# Designing a nanobody against the helical face of RelE

An aspartate sits in the middle of a largely helical site on the bacterial addiction module toxin RelE, where it hydrogen-bonds to the backbone of the starting nanobody. Around it lie an alanine-rich patch, a histidine and several arginines.

Target sequence: MHIITQRRIADAAREHPECAGALDHWYRIARRAQVLNFSQLRHLFPGVDKVGDLFVFNIGGNKLRLIAAIHFNRQKVFVRAVLTHAEYDQGGWQS

Starting nanobody: EVQLLESGGGEVQPGGSLRLSCAASGFTVDSVAMSWYRQAPGKQREWVSTISIIVGGFYAESVKGRFTISRDNAKNTLYLQMSSLRAEDTAVYYCATELYDPSSGYYYGYITYWGQGTLVTVKP

Structure prediction before any mutation:
């Protein structure tokens, strides 16, 4: 799927260098993936959760949350935010 | 089998330069993020630099403008070019990578692999 935008992922890697490997791993899988629905997405990312219309990925052993909108019909992933566990619990990403 | 082997450490005068190498086996250096860490005597290991697919090379503030991380995919080798070396750069330098390994038994399946380290001494 086409990842939009890499900038948010790159900023997260710079802020959290210990998670750069996990972010690269997520990016490689998501970039190459051709999944059509949530069930197929969960086969690639067993820890992914659907919250409303958004998908939440665990990154780096639960250190970060990557939040995306996924348009399966267009094969595009819109990265909305990459948050720490604390930032995620504040819920600001839902608005 | 994943192995990382550092080399290129030694003694250097202040202001001098060294190039560290990390020969990798069991994976390809262009497919993962790779990092350099260092540990001075009596201190905790600290992050120095990372090269990643998404970002390219980035650095701790203490080494920005003096160190350059790179890789040679043909040699499957990670490098750290160090210049303008200072006494506080004296440490054992380690290369590292984090690989997904579901057979590890760890929750989320990520393992960090470390080299044995190479000593850099900047003389007073």
């Amino acid at each position: 799927m086409h990842i939009i935008t890499q900038r948010r992922i790159a900023d997260a890697a710079r802020e959290h260098p210990e998670c750069a490997g996990a972010l690269d791993h997520w990016y490689r899988i998501a970039r190459r993936a051709q999944v059509l629905n949530f069930s197929q997405l969960r086969h690639l990312f067993p820890g992914v959760d659907k919250v409303g219309d958004l998908f939440v990925f665990n990154i780096g052993g639960n250190k970060l949350r990557l939040i995306a909108a996924i348009h399966f019909n267009r094969q595009k992933v819109f990265v909305r935010a990459v948050l720490t566990h604390a930032e995620y619990d504040q819920g600001g990403w839902q608005s | 089998e994943v192995q990382l082997l550092e080399s290129g450490g030694g003694e250097v005068q202040p202001g001098g330069s060294l190039r560290l190498s990390c020969a990798a086996s069991g994976f390809t250096v262009d497919s993962v993020a790779m990092s350099w860490y260092r540990q001075a005597p009596g201190k905790q290991r600290e992050w120095v630099s990372t090269i990643s697919i998404i970002v390219g090379g980035f650095y701790a503030e203490s080494v920005k403008g003096r160190f350059t991380i790179s890789r040679d995919n043909a040699k499957n080798t990670l490098y750290l070019q160090m210049s303008s070396l200072r006494a506080e750069d004296t440490a054992v330098y380690y290369c590292a990578t984090e690989l997904y390994d579901p057979s590890s038994g760890y929750y989320y399946g990520y393992i960090t692999y470390w080299g044995q380290g190479t000593l850099v001494t900047v003389k007073p």

All structures and effects described here come from computation, not from experiment. Residues are numbered sequentially along each chain, without an antibody numbering scheme.

The aspartate is target Asp24, and its backbone partners are binder Ala33 in CDR1 and Ile53 and Ile54 in CDR2. Hydrophobic CDR2 side chains cover target Ile9, Ala10 and Ala13, while CDR3 tyrosines meet target His25 and the loop around Gly61. Each design is made from the current lead, initially this nanobody, and compared with it.

## CDR2 and the surface around Asp24

A33I/F58W scores far below the starting design. In the lead, binder Ala33 fits against target Ala20, and Phe58 lies over target Ala13, Arg14 and Pro17. The mutant cannot be placed reliably. Both side chains grow, so crowding against the helices is plausible, though neither mutation can be singled out.

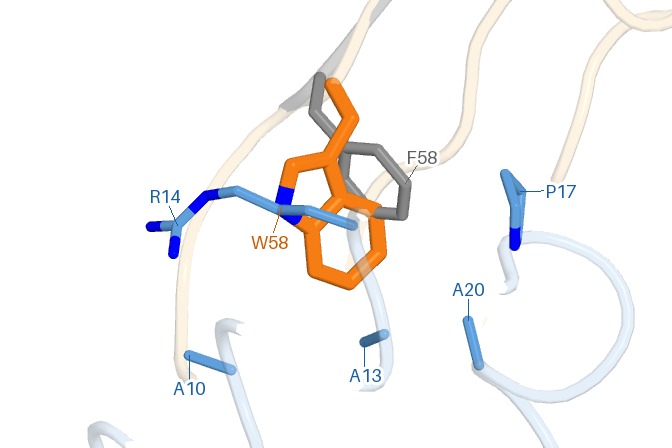
F58W, laid onto the earlier pose near Ala13, Arg14 and Pro17, with the old side chain gray, the new one orange and target residues blue. Here and below, any dashes link polar atoms that lie close in one sampled model; the text goes by what most predictions agree on, which may be fewer bonds.

I54G/Y108N is predicted to be strongly deleterious. Glycine removes the side chain that rests on target Ile9, Ala10, Asp24 and Tyr27, and asparagine replaces the CDR3 ring beside target Asn58, Gly61 and Asn62. No dependable binding mode remains, perhaps because too much packing is lost.

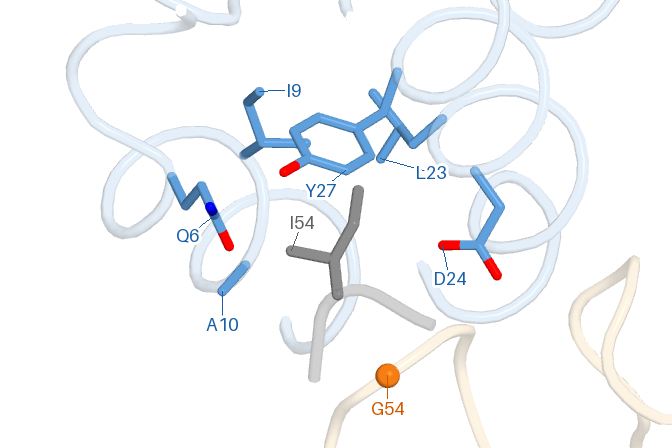
I54G, laid onto the earlier pose among target Ile9, Ala10, Asp24 and Tyr27.

I53V/Y108S scores level with the lead and is not kept. Binder Val53 retains the backbone hydrogen bond to target Asp24 but no longer reaches Arg28, and Ser108 makes no lasting contact. Tyr108 therefore looks dispensable, which points to Ile54 as the likelier loss in the preceding design.

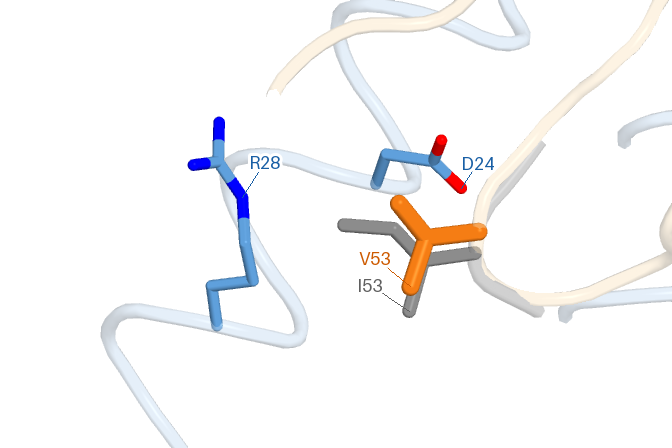
I53V beside target Asp24 and Arg28.

With I54W/Y110T, the modelled interface deteriorates sharply, and the nanobody's position becomes uncertain. Tryptophan may be too bulky for the space Ile54 fills. Threonine also removes the CDR3 tyrosine that touches target Ala22 and hydrogen-bonds to His25, so either change could be responsible.

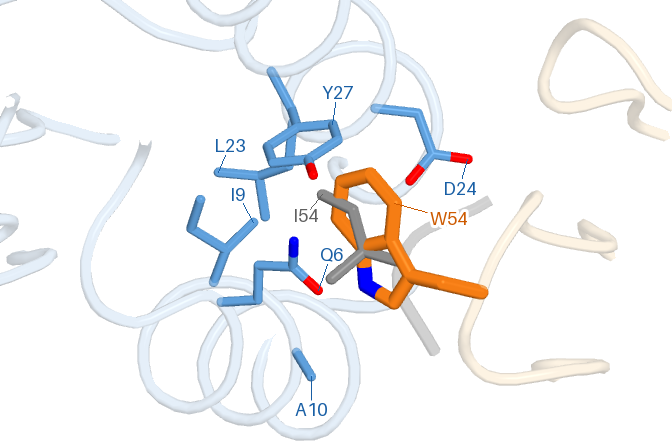
I54W with target Ile9, Leu23, Asp24 and Tyr27.

A33H/T50V/F58H is far inferior by the score. Binder Thr50 only grazes target Pro17 and Ala20 in the lead, whereas Ala33 and Phe58 sit directly on this nonpolar stretch. Histidine adds bulk at 33 and polarity at both positions, which may suit it poorly, but there is no trustworthy structure to confirm this.

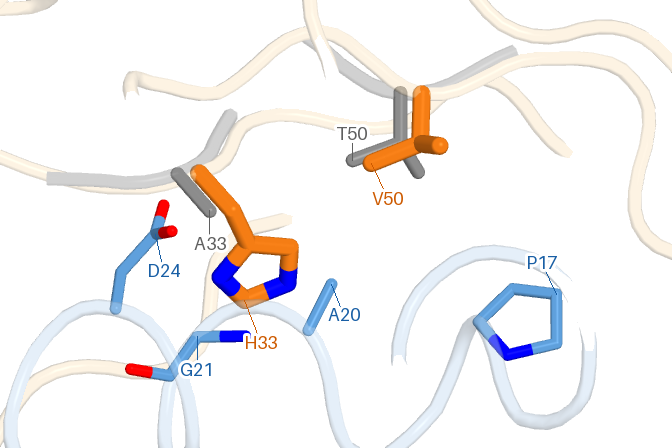
A33H/T50V near target Pro17, Ala20 and Asp24.

Predicted affinity is lower for A33V/E98Y/Y108R, whose placement is unresolved. Valine adds a branch where binder Ala33 meets target Ala20, and tyrosine puts a ring where Glu98 skims target Glu18, Gly21 and Ala22. Either could crowd the helix, and the effect of arginine at 108 cannot be separated from theirs.

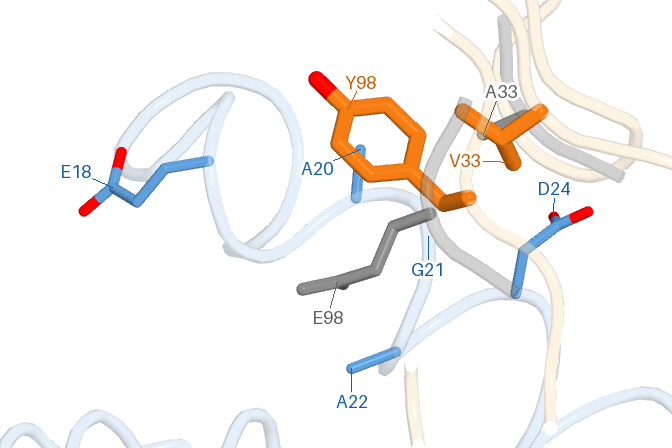
A33V/E98Y facing target Glu18, Ala20, Gly21 and Ala22.

A33S/V55A/Y108R scores below the lead. Serine brings a hydroxyl to the contact with target Ala20, alanine trims the side chain covering target Ala10 and Arg14, and arginine again replaces binder Tyr108. The model settles on no clear arrangement, so poorer nonpolar packing is only a possible cause.

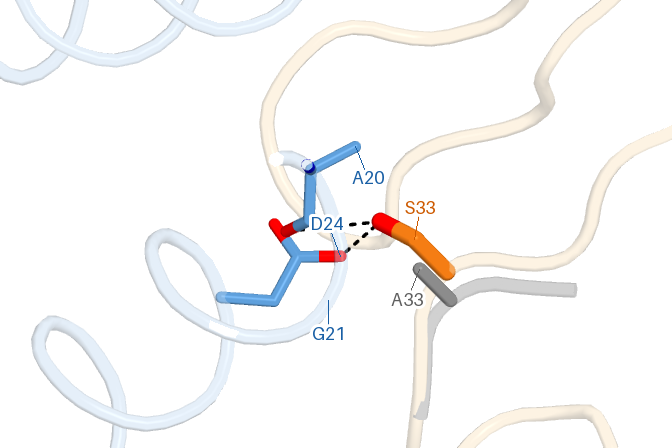
A33S beside target Ala20, Gly21 and Asp24.

For V55F/F58S, predicted affinity is much lower, and no convincing complex emerges. Binder Val55 and Phe58 share the target surface from Ala10 to Pro17. Adding a ring at 55 apparently cannot make up for removing one at 58, and may itself fit badly.

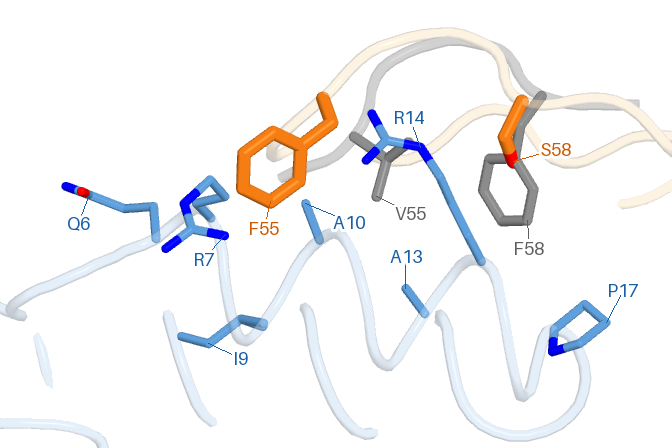
V55F/F58S along target Ala10, Ala13, Arg14 and Pro17.

## The CDR loops from Glu18 to Arg28

E98Q/P102E scores above the starting design and becomes the current lead. Binder Gln98 only brushes target Glu18 and Gly21, much as the glutamate does, and position 102 has no persistent contact before or after. The contacts do not explain the gain, although removing a negative charge near target Glu18 may relieve repulsion.

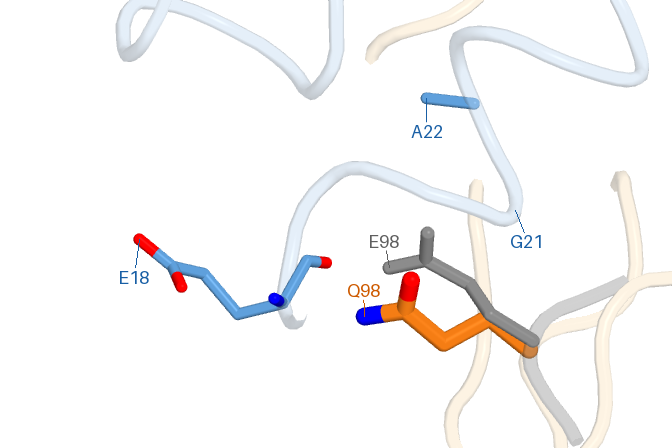
E98Q near target Glu18, Gly21 and Ala22.

S31D/Y108Q is predicted to be neutral, so the lead stands. In CDR1, Asp31 keeps the serine's backbone hydrogen bond to target Arg28 without forming a salt bridge. Gln108 gives up the tyrosine's contact with target Gly61, at little apparent cost.

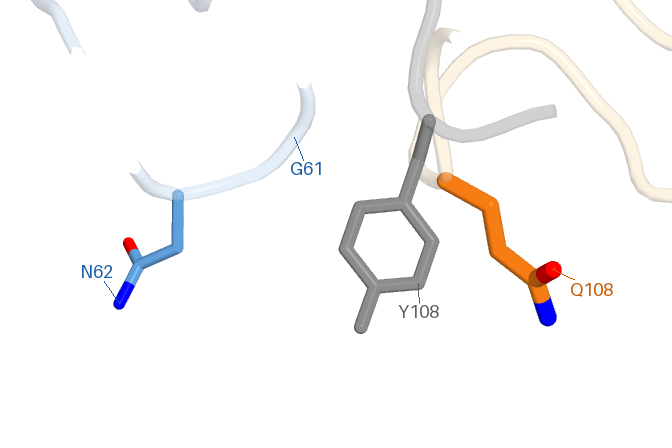
Y108Q beside target Gly61 and Asn62.

The modelled interface deteriorates greatly with I54Q/V55D/Y107V, leaving no well-defined complex. Polar groups replace the CDR2 side chains covering target Ile9 and Ala10, and burying them there is probably costly. Binder Tyr107, which lies against target Phe45 in the lead, is shortened at the same time.

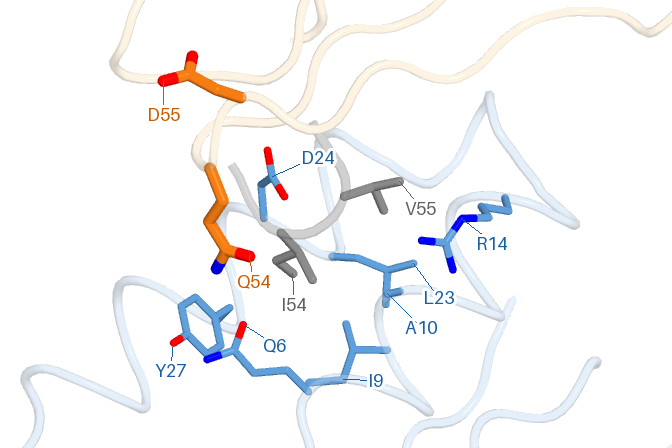
I54Q/V55D, laid onto the earlier pose near target Ile9, Ala10, Arg14 and Tyr27.

I54Y/Y110N scores far below the lead and cannot be positioned with confidence. Like I54W/Y110T, it puts a large aromatic at 54 while removing the tyrosine bonded to target His25, so the two explanations remain entangled.

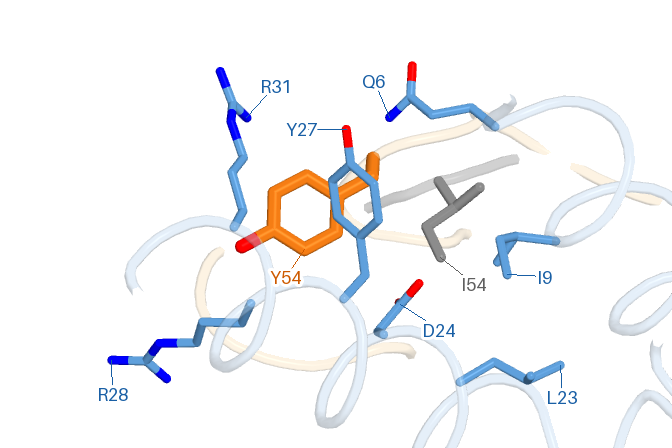
I54Y among target Ile9, Asp24, Tyr27 and Arg28.

S31D/Y107K/Y108Q leaves the score essentially unchanged and is set aside. Binder Lys107 and Gln108 lose the tyrosines' contacts with target Phe45 and Gly61, while Asp31 keeps its backbone bond to target Arg28. A new hydrogen bond from binder Gln98 to the backbone of target Ala22 may offset the losses.

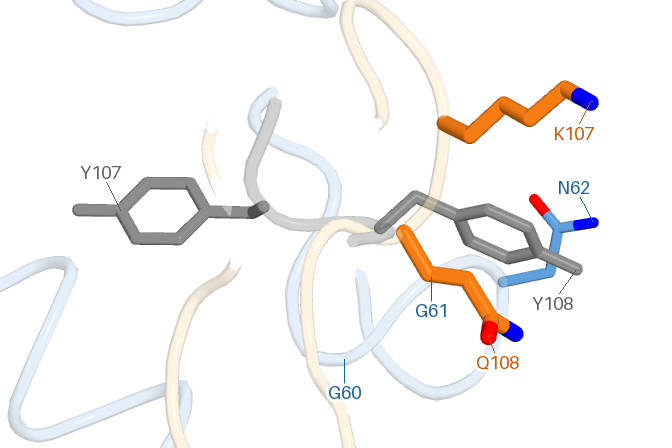
Y107K/Y108Q near target Gly60, Gly61 and Asn62, with the old binder laid onto the new pose.

V29I/S31D/Y108Q is superior by the score, and all three mutations pass into the lead. Binder Asp31 now rests against target Arg28 and forms a salt bridge with it, while Gln108 again leaves target Gly61. Since S31D/Y108Q alone is neutral, V29I makes the difference in this combination. Binder Ile29 has no stable contact with RelE, so it may act by shaping CDR1 and presenting Asp31 to the arginine.

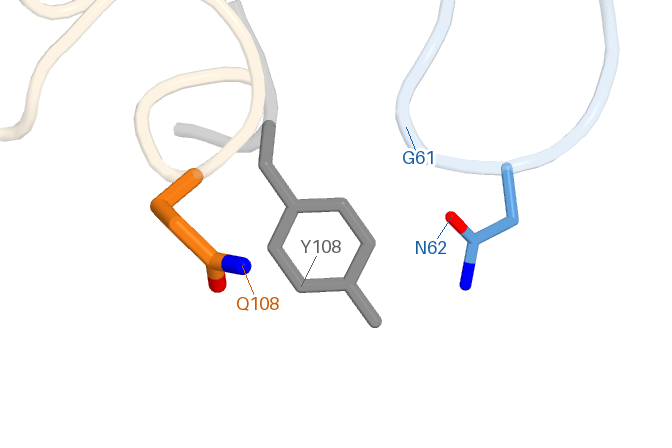
Y108Q with target Gly61 and Asn62.

## CDR3 and the surface around His25

With Y107K/Y110H, the modelled interface improves, and this design becomes the current lead. Binder Tyr107 only skims target residues 58 to 60, whereas Lys107 hydrogen-bonds through its backbone to target His25. His110 gives up the tyrosine's contacts with target Gly21 and Ala22, and Gln98 loses a bond to the backbone of target Glu18.

Elsewhere, binder Glu102 gains packing against target Arg28 and Ile29, and binder Ile53 reaches target Tyr27. The benefit may come from the loops settling differently, and it cannot be assigned to either mutation alone.

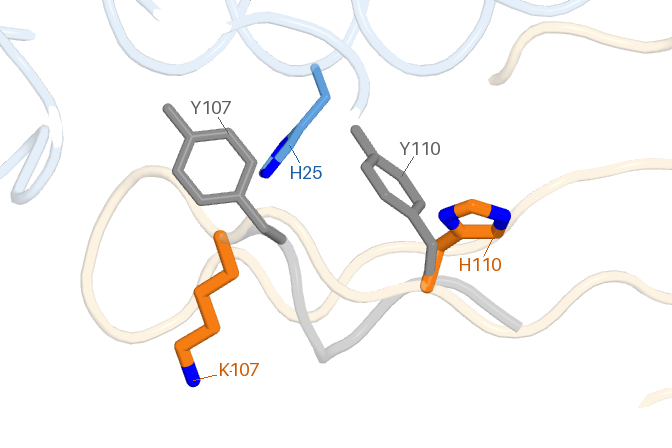
Y107K/Y110H around target His25, with the old binder laid onto the new pose.

E102Y/Y106W is predicted to be highly deleterious. Binder Tyr102 keeps the hydrogen bond to target His25 but loses the glutamate's salt bridges to Arg28 and Arg32. Binder Trp106 still touches target His25, Trp26 and Phase45 and adds Pro46, but loses Ile29, Ile59 and a backbone bond with Leu44. The bond from binder Lys107 to target His25 also disappears, and a regained salt bridge from Asp31 to target Arg28 does not compensate. Charge pairing and ring fit may both contribute.

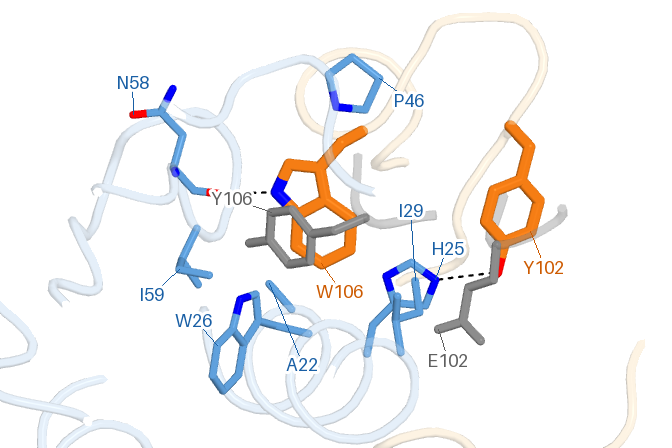
E102Y/Y106W near target His25, Trp26, Ile29 and Pro46, with the old binder laid onto the new pose.

A33R/S52K/E102D scores far below the lead, with no reliable binding geometry. Long cationic side chains replace small ones that lightly touch target Asp24. Their charge is complementary, but there is probably too little room for them. Shortening binder Glu102 could also weaken its reach to target Arg28 and Arg32.

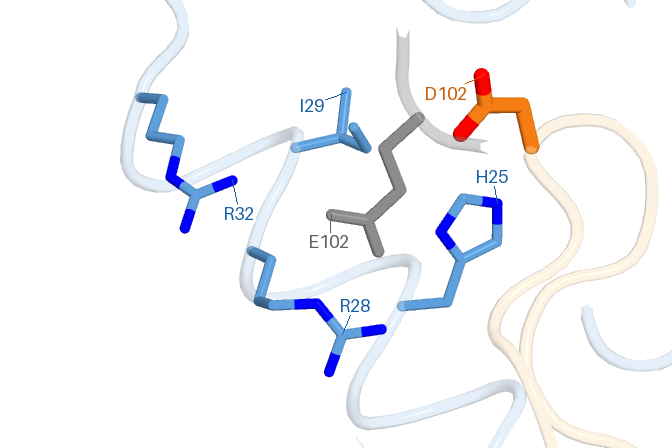
E102D, laid onto the earlier pose beside target His25, Arg28, Ile29 and Arg32.

## CDR1 and CDR2 beside Tyr27

D31T/I54F is inferior by the score. Binder Thr31 keeps the backbone bond to target Arg28 but loses the salt bridge that Asp31 makes with Arg32 in the current lead. Phe54 stays on the same patch, trading target Leu23 for Gln6, and binder Ala33 regains its contacts with target Ala20 and Asp24. A ring can thus be accommodated at 54, but its altered fit, the lost charge or both may carry a cost.

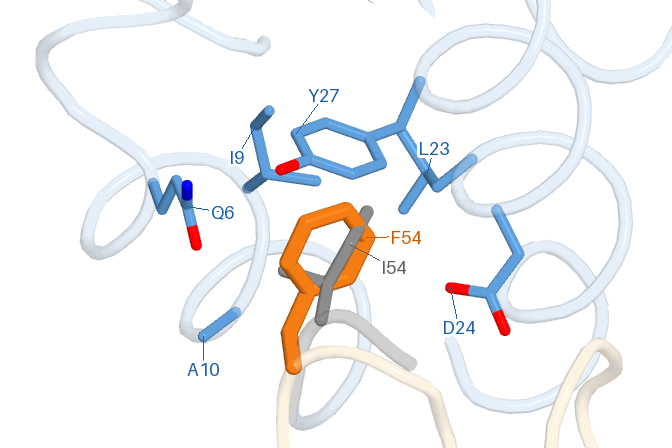
I54F among target Gln6, Ile9, Leu23 and Tyr27.

Predicted affinity is lower with D31W/I53K. Binder Trp31 lies against target Tyr27 and Arg28 but gives up the salt bridge to Arg32. Lys53 loses the isoleucine's packing and its backbone bond to target Asp24, and neighbouring Ile54 slips off target Leu23. The added aromatic surface apparently does not repay these losses.

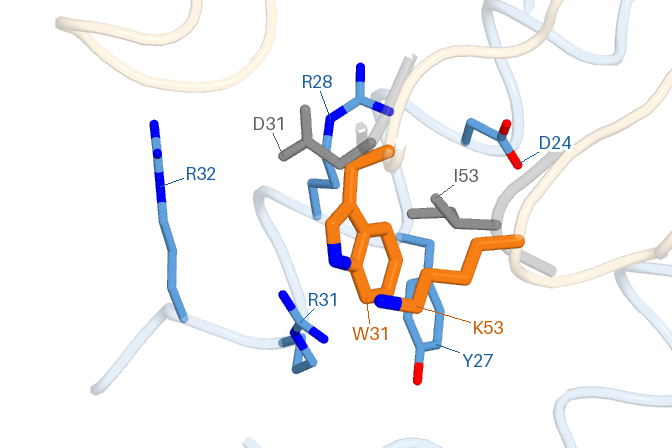
D31W/I53K with target Asp24, Tyr27, Arg28 and Arg32.

## The whole interface

The best design carries V29I/S31D/E98Q/P102E/Y107K/Y108Q/Y110H. It scores far above the starting nanobody, and its interface is predicted with confidence.

Final nanobody: EVQLLESGGGEVQPGGSLRLSCAASGFTIDDVAMSWYRQAPGKQREWVSTISIIVGGFYAESVKGRFTISRDNAKNTLYLQMSSLRAEDTAVYYCATQLYDESSGYKQGHITYWGQGTLVTVKP

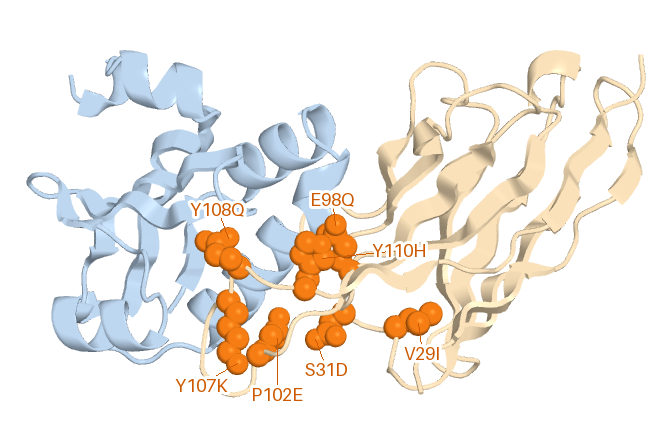
The final complex, with RelE pale blue, the nanobody pale orange and side chains that differ from the start as orange spheres.

The predictions favor a hydrophobic CDR2 on the target's helices: branched aliphatic side chains at binder positions 53, 54 and 55, phenylalanine at 58, and a backbone hydrogen bond to target Asp24. Framework Trp47 adds a contact with target Pro17, although it is never varied. They also favor acidic residues facing target Arg28 and Arg32, namely aspartate at 31, with isoleucine at binder position 29, and glutamate at 102.

Around target His25, the favored model uses binder Tyr100, also unvaried, and Tyr106, which extends to target Trp26, Phase45 and Ile59. Binder positions 107 and 108 are more forgiving and accept polar residues, with Gln108 ultimately bonding to the backbone of target Asn58 and Gly61.

The predictions disfavor designs that enlarge binder Ala33, replace Phe58, put glycine, polar or aromatic residues at 54, or remove the acids at 31 and 102. These warnings all come from combined mutations, so the share of each position remains an inference.